Client: Which surface of the target does this binder cover?

Consultant: It covers a face of strands and adjoining loops, where exposed aromatic side chains lie among charged ones. The target is a cellulose binding domain-containing protein from Actinoplanes. All structures and binding changes here come from computational modelling of the interface, with nothing measured.

Client: The target sequence is: MSLVPSPSPSPSLSLSPTETRSFESTAATPSRTTRPPARNVTGQYRVLESYGDSFIGEVLLTNTTGAPQSWRVTVVVPASVTGLRTSWLESLPQPRHSVSGRTHTWTSTVDLAARSTGQLRFHFEHDGGAVSPSSCTVDGASCR

The starting minibinder, 63 residues long, is: GEEELIEKIKRFEEDPEHLPEATKMVKKLIREKRMSAKRILEIAKKNSKDAYFIFKVILKELQ

Folding the sequences together gives this model.
């Protein structure tokens, strides 16, 4: 089918060495035109405390670069989450929070320092169901 | 002591940007053995529900 465009169907995942893969590729392979932004700040999600009708979660932010970086965390909560009681960034200037439906967003107000971490914490109410987010991203890239 | 902790909690209630000052006071009181974690949480619960949960997390981490 395409290319190679070249008209053909699908899987070169077999590492068809000869097939294909190899290359047929005497032509330069273009990079994908849409690529996620390089991640400068990464996030890891965990639940810190559970109280039956509420829980405290955390996105651990890590800036592995040599420069201060802004960041934006987006958490889509499951339907079992009924509201946010409070959120905070430990021992650092507080981010701006907004919510639309089940989507909560925190945006840095002061960049996260080079080669450092931030602990973004939030206290959600829930009806006893799931506490894992439906989605967690930092700057569009999934939390770990 | 206690009066200073209450003041830091009230400042946090007025403006969330004062949270680091409150957290620093909690850590200082524990480090200097001037107040127990139980007493800190009792004070927080009376003055701010938000501070109570925030301090609960910090105090667990210090143990």
């Amino acid at each position: 089918m395409s290319l190679v465009p070249s008209p053909s169907p699908s899987p070169s995942l077999s590492l068809s060495p000869t097939e294909t893969r190899s290359f047929e590729s005497t032509a330069a392979t273009p990079s994908r035109t849409t690529r996620p932004p390089a991640r400068n700040v990464t996030g890891q999600y965990r639940v810190l405390e559970s109280y039956g009708d509420s829980f405290i979660g955390e996105v651990l932010l890590t800036n592995t670069t040599g420069a201060p970086q802004s960041w934006r965390v987006t958490v889509v909560v499951p339907a079992s989450v009924t509201g946010l009681r409070t959120s905070w960034l430990e021992s650092l200037p507080q981010p701006r929070h907004s919510v639309s439906g089940r989507t909560h967003t925190w945006t840095s107000t002061v960049d996260l320092a080079a080669r450092s971490t931030g602990q973004l914490r939030f206290h959600f109410e829930h009806d006893g169901g799931a506490v894992s987010p439906s989605s967690c991203t930092v700057d569009g890239a999934s939390c770990r | 002591g206690e009066e200073e902790l209450i003041e830091k909690i009230k400042r946090f209630e007025e403006d969330p940007e004062h949270l680091p000052e409150a957290t620093k006071m909690v850590k200082k009181l524990i480090r200097e053995k001037r107040m127990s974690a139980k007493r800190i949480l009792e004070i927080a619960k009376k003055n701010s529900k938000d501070a109570y949960f925030i301090f609960k997390v910090i105090l667990k981490e210090l143990q």

How do they meet?

Consultant: On binder helix 2, Glu17, Leu19 and Pro20 meet the target's Gln94, Trp88 and Ser91. On helix 4, Phe53, Ile54 and Val57 cover a patch including the target's Tyr51, Ile56, Trp88 and His123, while Lys60 and Glu61 form salt bridges with its Glu49 and Arg121. Each round makes replacements in the best binder so far, the reference, and is compared with it.

Client: What happens with P16F and F53Y?

Consultant: Predicted affinity falls sharply. Binder Pro16 only grazes target Gln94, whereas Phe53 nestles against the target's Tyr51, Ile56 and His123. Both replacements add bulk, but the variant cannot be placed reliably, so crowding is only a guess.

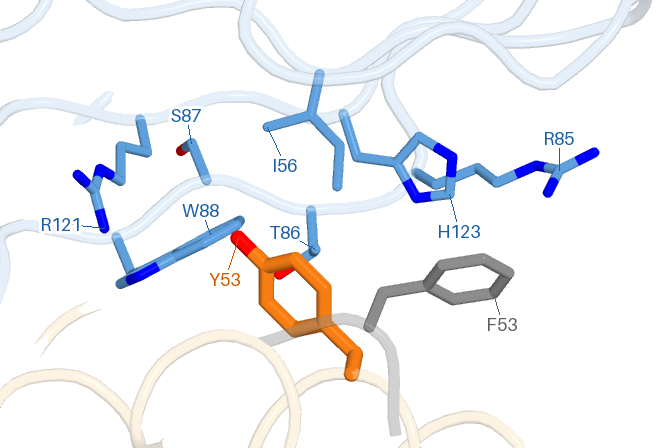
F53Y overlaid on the reference pose near target Ile56, Arg85 and His123, with the old side chain gray, the new one orange and target residues blue. Each close-up shows one of several predicted models, with close polar atoms joined by dashes; the discussion ignores those that don't recur across predictions.

Client: And E17T with K60M?

Consultant: That ranks far lower. Binder Thr17 loses the glutamate's hydrogen bond to the backbone of target Gln94, and Met60 touches target Glu49 without pairing with its charge. The binder shifts and gains salt bridges elsewhere, which apparently fail to compensate.

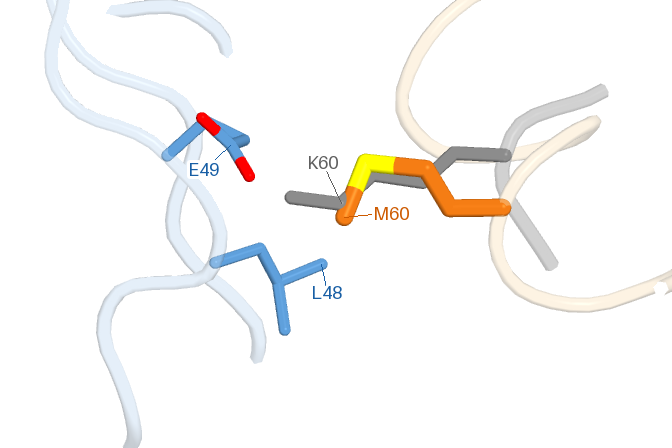
K60M beside target Leu48 and Glu49.

Client: What about P16Q and P20R?

Consultant: There is a large fall in predicted affinity. Both prolines sit in binder helix 2, near target Gln94 and Ser91 respectively. Long, flexible side chains might unsettle that region, but there is no dependable model of the new contacts.

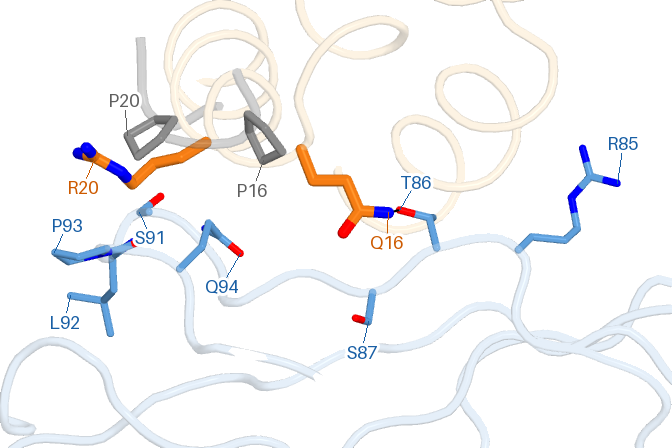
P16Q and P20R near target Thr86, Ser91 and Gln94.

Client: How do L19K and K60I fare?

Consultant: They rank much lower. Binder Lys19 keeps the leucine's contact with target Trp88 and adds a hydrogen bond to target Thr86, while Ile60 gives up the salt bridge to target Glu49. The cost could come from partly burying a charge, losing the ion pair, or both.

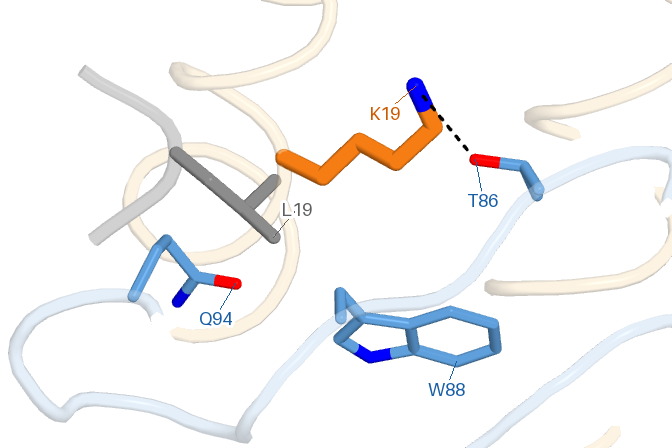
L19K among target Thr86, Trp88 and Gln94.

Client: What do K56E and E61R do?

Consultant: Predicted affinity falls steeply. Binder Glu56 gains a hydrogen bond to target Tyr51. Arg61 pairs with target Glu49 but lies near the target's Arg46 and Arg121, so repulsion plausibly replaces the old attraction to Arg121. Binder Glu17 also lets go of target Gln94.

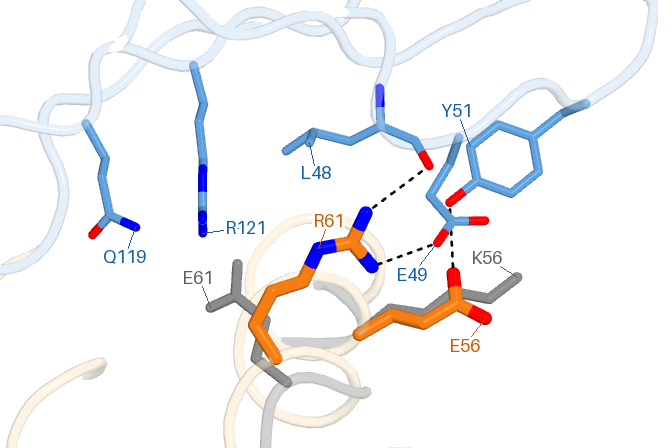
K56E and E61R with target Glu49, Tyr51 and Arg121.

Client: And P20R with I54L?

Consultant: The pair ranks far below the reference, where binder Pro20 rests against target Ser91 and Ile54 against target Trp88. Leucine keeps the hydrophobic character with different branching, but the variant's placement is too uncertain to explain the loss.

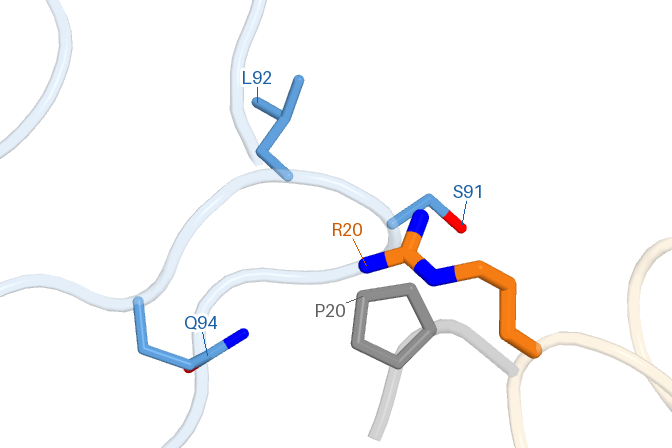
P20R near target Ser91, Leu92 and Gln94.

Client: What comes of F53Y with I54V?

Consultant: Predicted affinity falls a long way. Binder Tyr53 keeps the target's Tyr51 and His123 as neighbours but trades its Ile56 for Arg85. The smaller Val54 still reaches target Trp88, while binder Glu17 loses target Gln94. Poorer hydrophobic coverage may contribute.

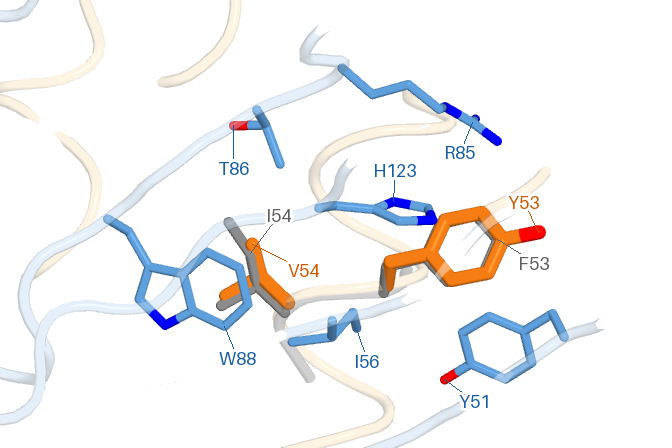
F53Y and I54V facing target Tyr51, Ile56, Arg85, Trp88 and His123.

Client: How about F53V and K60W?

Consultant: This variant ranks much lower. The binder loses the ring lying against target Tyr51 and the charge paired with target Glu49. Either could matter, and no trustworthy structure shows what the new side chains do.

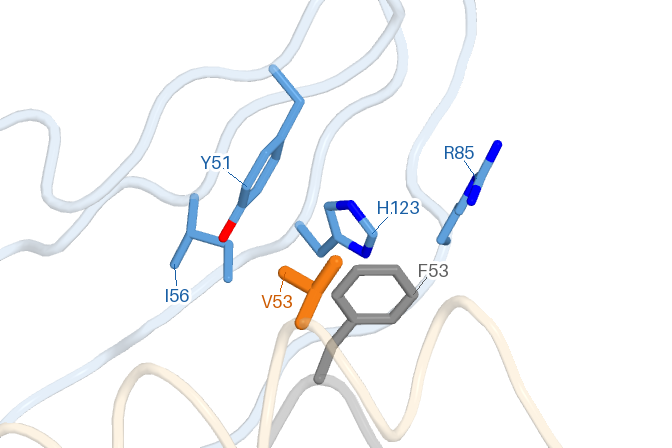
F53V near target Tyr51, Ile56 and His123.

Client: And P20W with E61Y?

Consultant: Predicted affinity falls heavily. The binder moves, and its Trp20 merely skims the target loop around Ser91. Tyr61 leans on target Leu48 but forfeits the salt bridge to target Arg121, so the large rings seem to offer little in return.

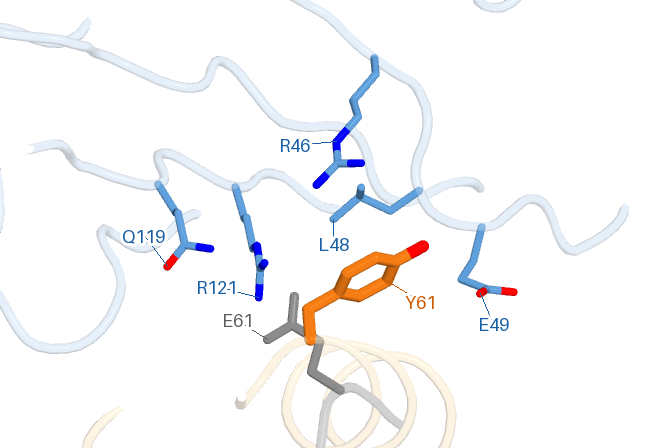
E61Y beside target Arg46, Leu48 and Arg121.

Client: What is the result of K27Q and K60Y?

Consultant: It ranks far lower. Binder Lys27 hardly reaches target Ser91, whereas Lys60 has a charged partner in target Glu49. That makes Lys60 the likelier loss, though the new arrangement is unresolved and neither replacement is isolated.

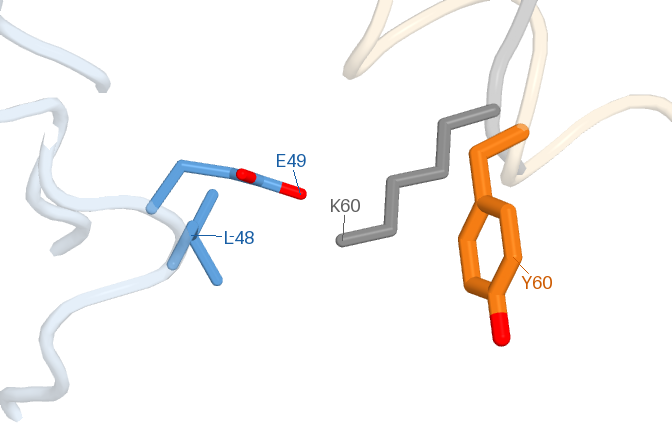
K60Y next to target Leu48 and Glu49.

Client: What about P16A and K49E?

Consultant: Predicted affinity falls markedly. Binder Glu49 forms a salt bridge with target Arg85, where the lysine has no stable partner. However, Ala16 makes no lasting contact, and binder Glu17 and Pro20 leave target Gln94 and Ser91. Those helix 2 losses may outweigh the new pair.

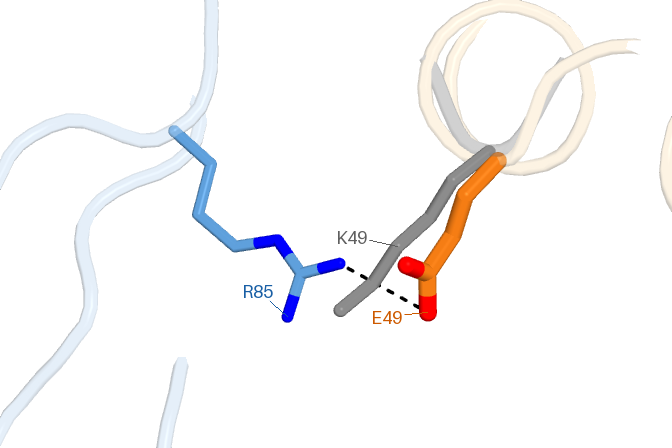
K49E with target Arg85.

Client: How do P20W and K56L compare?

Consultant: They rank lower. Binder Trp20 extends the proline's contact with target Ser91 to Leu92 and Pro93, and Leu56 settles against target Tyr51, which the lysine only brushes. These added contacts do not explain the decline.

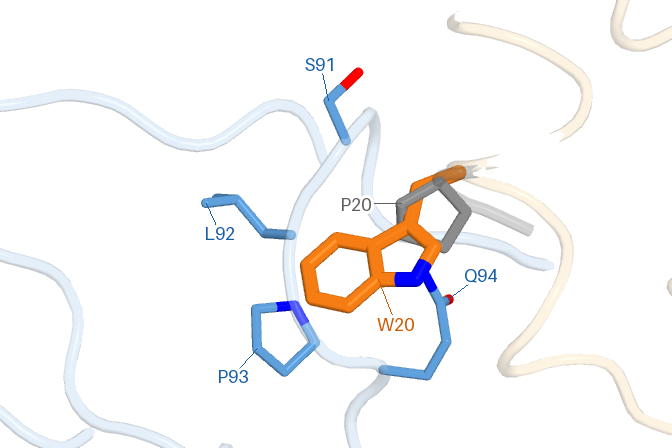
P20W along target Ser91, Leu92 and Pro93.

Client: And P20I with E61G?

Consultant: Predicted affinity falls. In a shifted pose, binder Ile20 meets target Trp88 and Gln94 instead of Ser91. Gly61 has no side chain to pair with target Arg121, and glycine tends to destabilize helices, either of which might cost more than the shift gains.

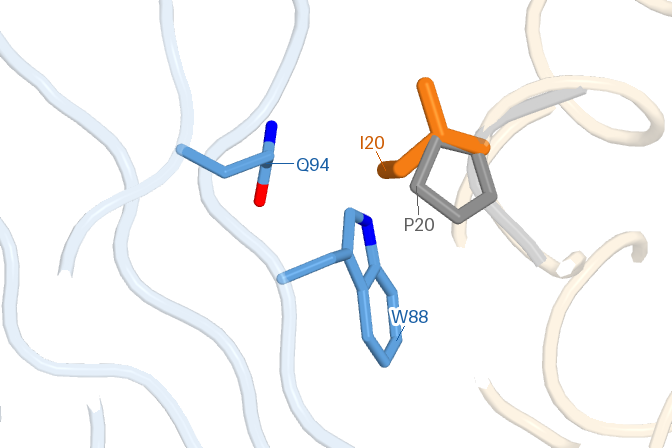
P20I near target Trp88 and Gln94, with the old binder overlaid on the new pose.

Client: What happens with F53Q and E61D?

Consultant: Predicted affinity rises, and this becomes the reference. Binder Gln53 gives up target Ile56 but stays against Tyr51 and His123. It hydrogen bonds to the target's Ser54 and His123, and there is a backbone hydrogen bond with Tyr51. An amide can both donate and accept hydrogen bonds, which may suit this partly polar patch.

The shorter Asp61 keeps the salt bridge to target Arg121, with target Glu90 replacing Glu58 as its nearby like charge. The binder also shifts: its Lys27 and Lys49 pair with target Glu90 and Asp53, and its Pro20 takes over from Glu17 at target Gln94. Neither replacement can be credited alone.

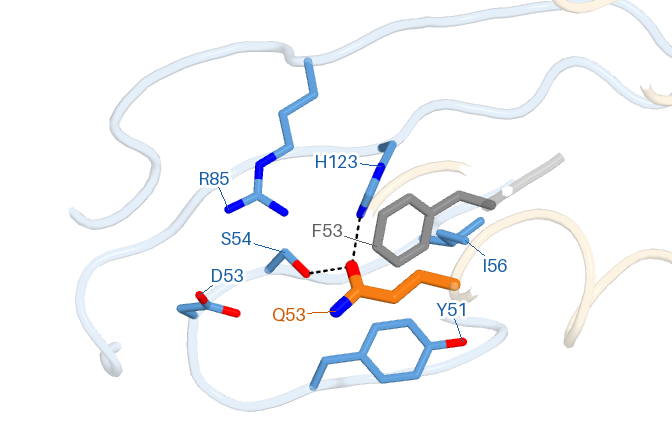
F53Q among target Tyr51, Ser54 and His123.

Client: From there, what do K60H and D61L do?

Consultant: They rank far below the new reference. Binder His60 has no steady partner, and Leu61 scarcely reaches the target. The salt bridges to target Glu49 and Arg121 both vanish, which probably outweighs some extra packing by binder Phe12 and Ile54.

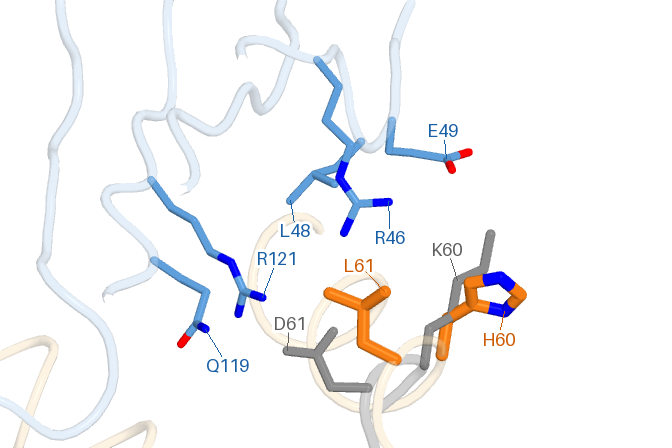
K60H and D61L near target Arg46, Glu49 and Arg121.

Client: And F12W with D50S?

Consultant: Predicted affinity falls sharply. In binder helix 1, Trp12 stays as marginal to target Thr86 as the phenylalanine. In helix 4, Ser50 loses the aspartate's salt bridge to target Arg85 and most of its contact with target His123, the more visible candidate for the cause.

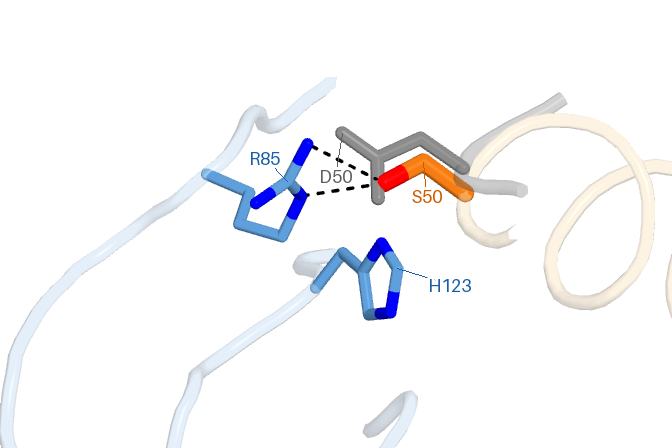
D50S beside target Arg85 and His123.

Client: What about P16A and V57A?

Consultant: The variant ranks higher, and both replacements are kept. Binder Ala16 remains at the fringe, near target Thr86. Ala57 touches the same target residues as valine: Leu48, Glu49 and Ile56. Elsewhere, binder Thr23 gains contact with target Trp88 and a hydrogen bond to target Glu90, Ile54 reaches target His123, and Asp61 no longer sits near Glu90.

Small, helix-friendly alanine may let the binder seat better. P16A also appears in the much lower-ranked pairing with K49E, on a different reference, so its own effect is unclear.

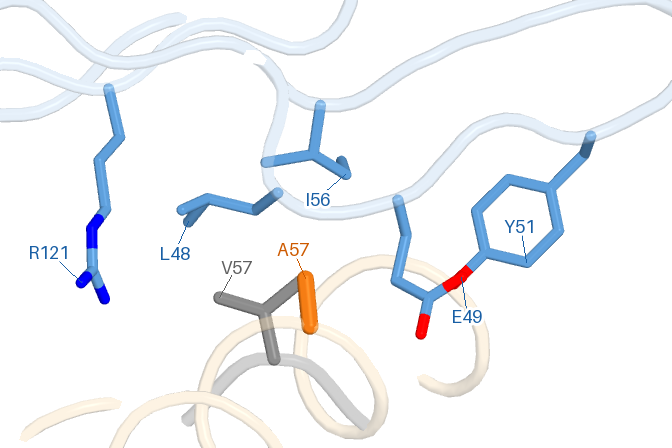
V57A against target Leu48, Glu49 and Ile56.

Client: Which design comes out best overall?

Consultant: The one carrying P16A, F53Q, V57A and E61D. It ranks far higher than the start, and its interface is confidently predicted. Its sequence is: GEEELIEKIKRFEEDAEHLPEATKMVKKLIREKRMSAKRILEIAKKNSKDAYQIFKAILKDLQ

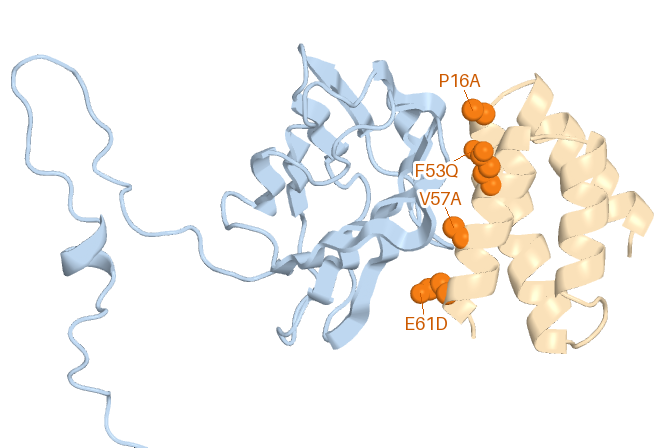
The whole final complex, target pale blue and binder pale orange, with the P16A, F53Q, V57A and E61D side chains as orange spheres.

Client: So what does this target want from a binder?

Consultant: The predictions favor a compact hydrophobic centre surrounded by matched charges, though paired replacements leave individual contributions uncertain. Binder Leu19, Thr23 and Ile54 cover target Trp88, with a small Ala57 against target Ile56. At binder position 53 they favor glutamine, which in the final model hydrogen bonds to the target's Ser54, Arg85 and His123.

Around that centre, they favor binder lysines at 27, 49 and 60, facing target Glu90, Asp53 and Glu49. Acidic side chains suit binder position 50, facing target Arg85, and position 61, facing target Arg46 and Arg121, even with target Glu58 nearby.

The changes to avoid, as far as these predictions go, are removing the binder's charge at 50, 60 or 61, putting a charge at 19, and replacing Pro20. Every variant with one of those ranks lower, even when it gains contacts elsewhere.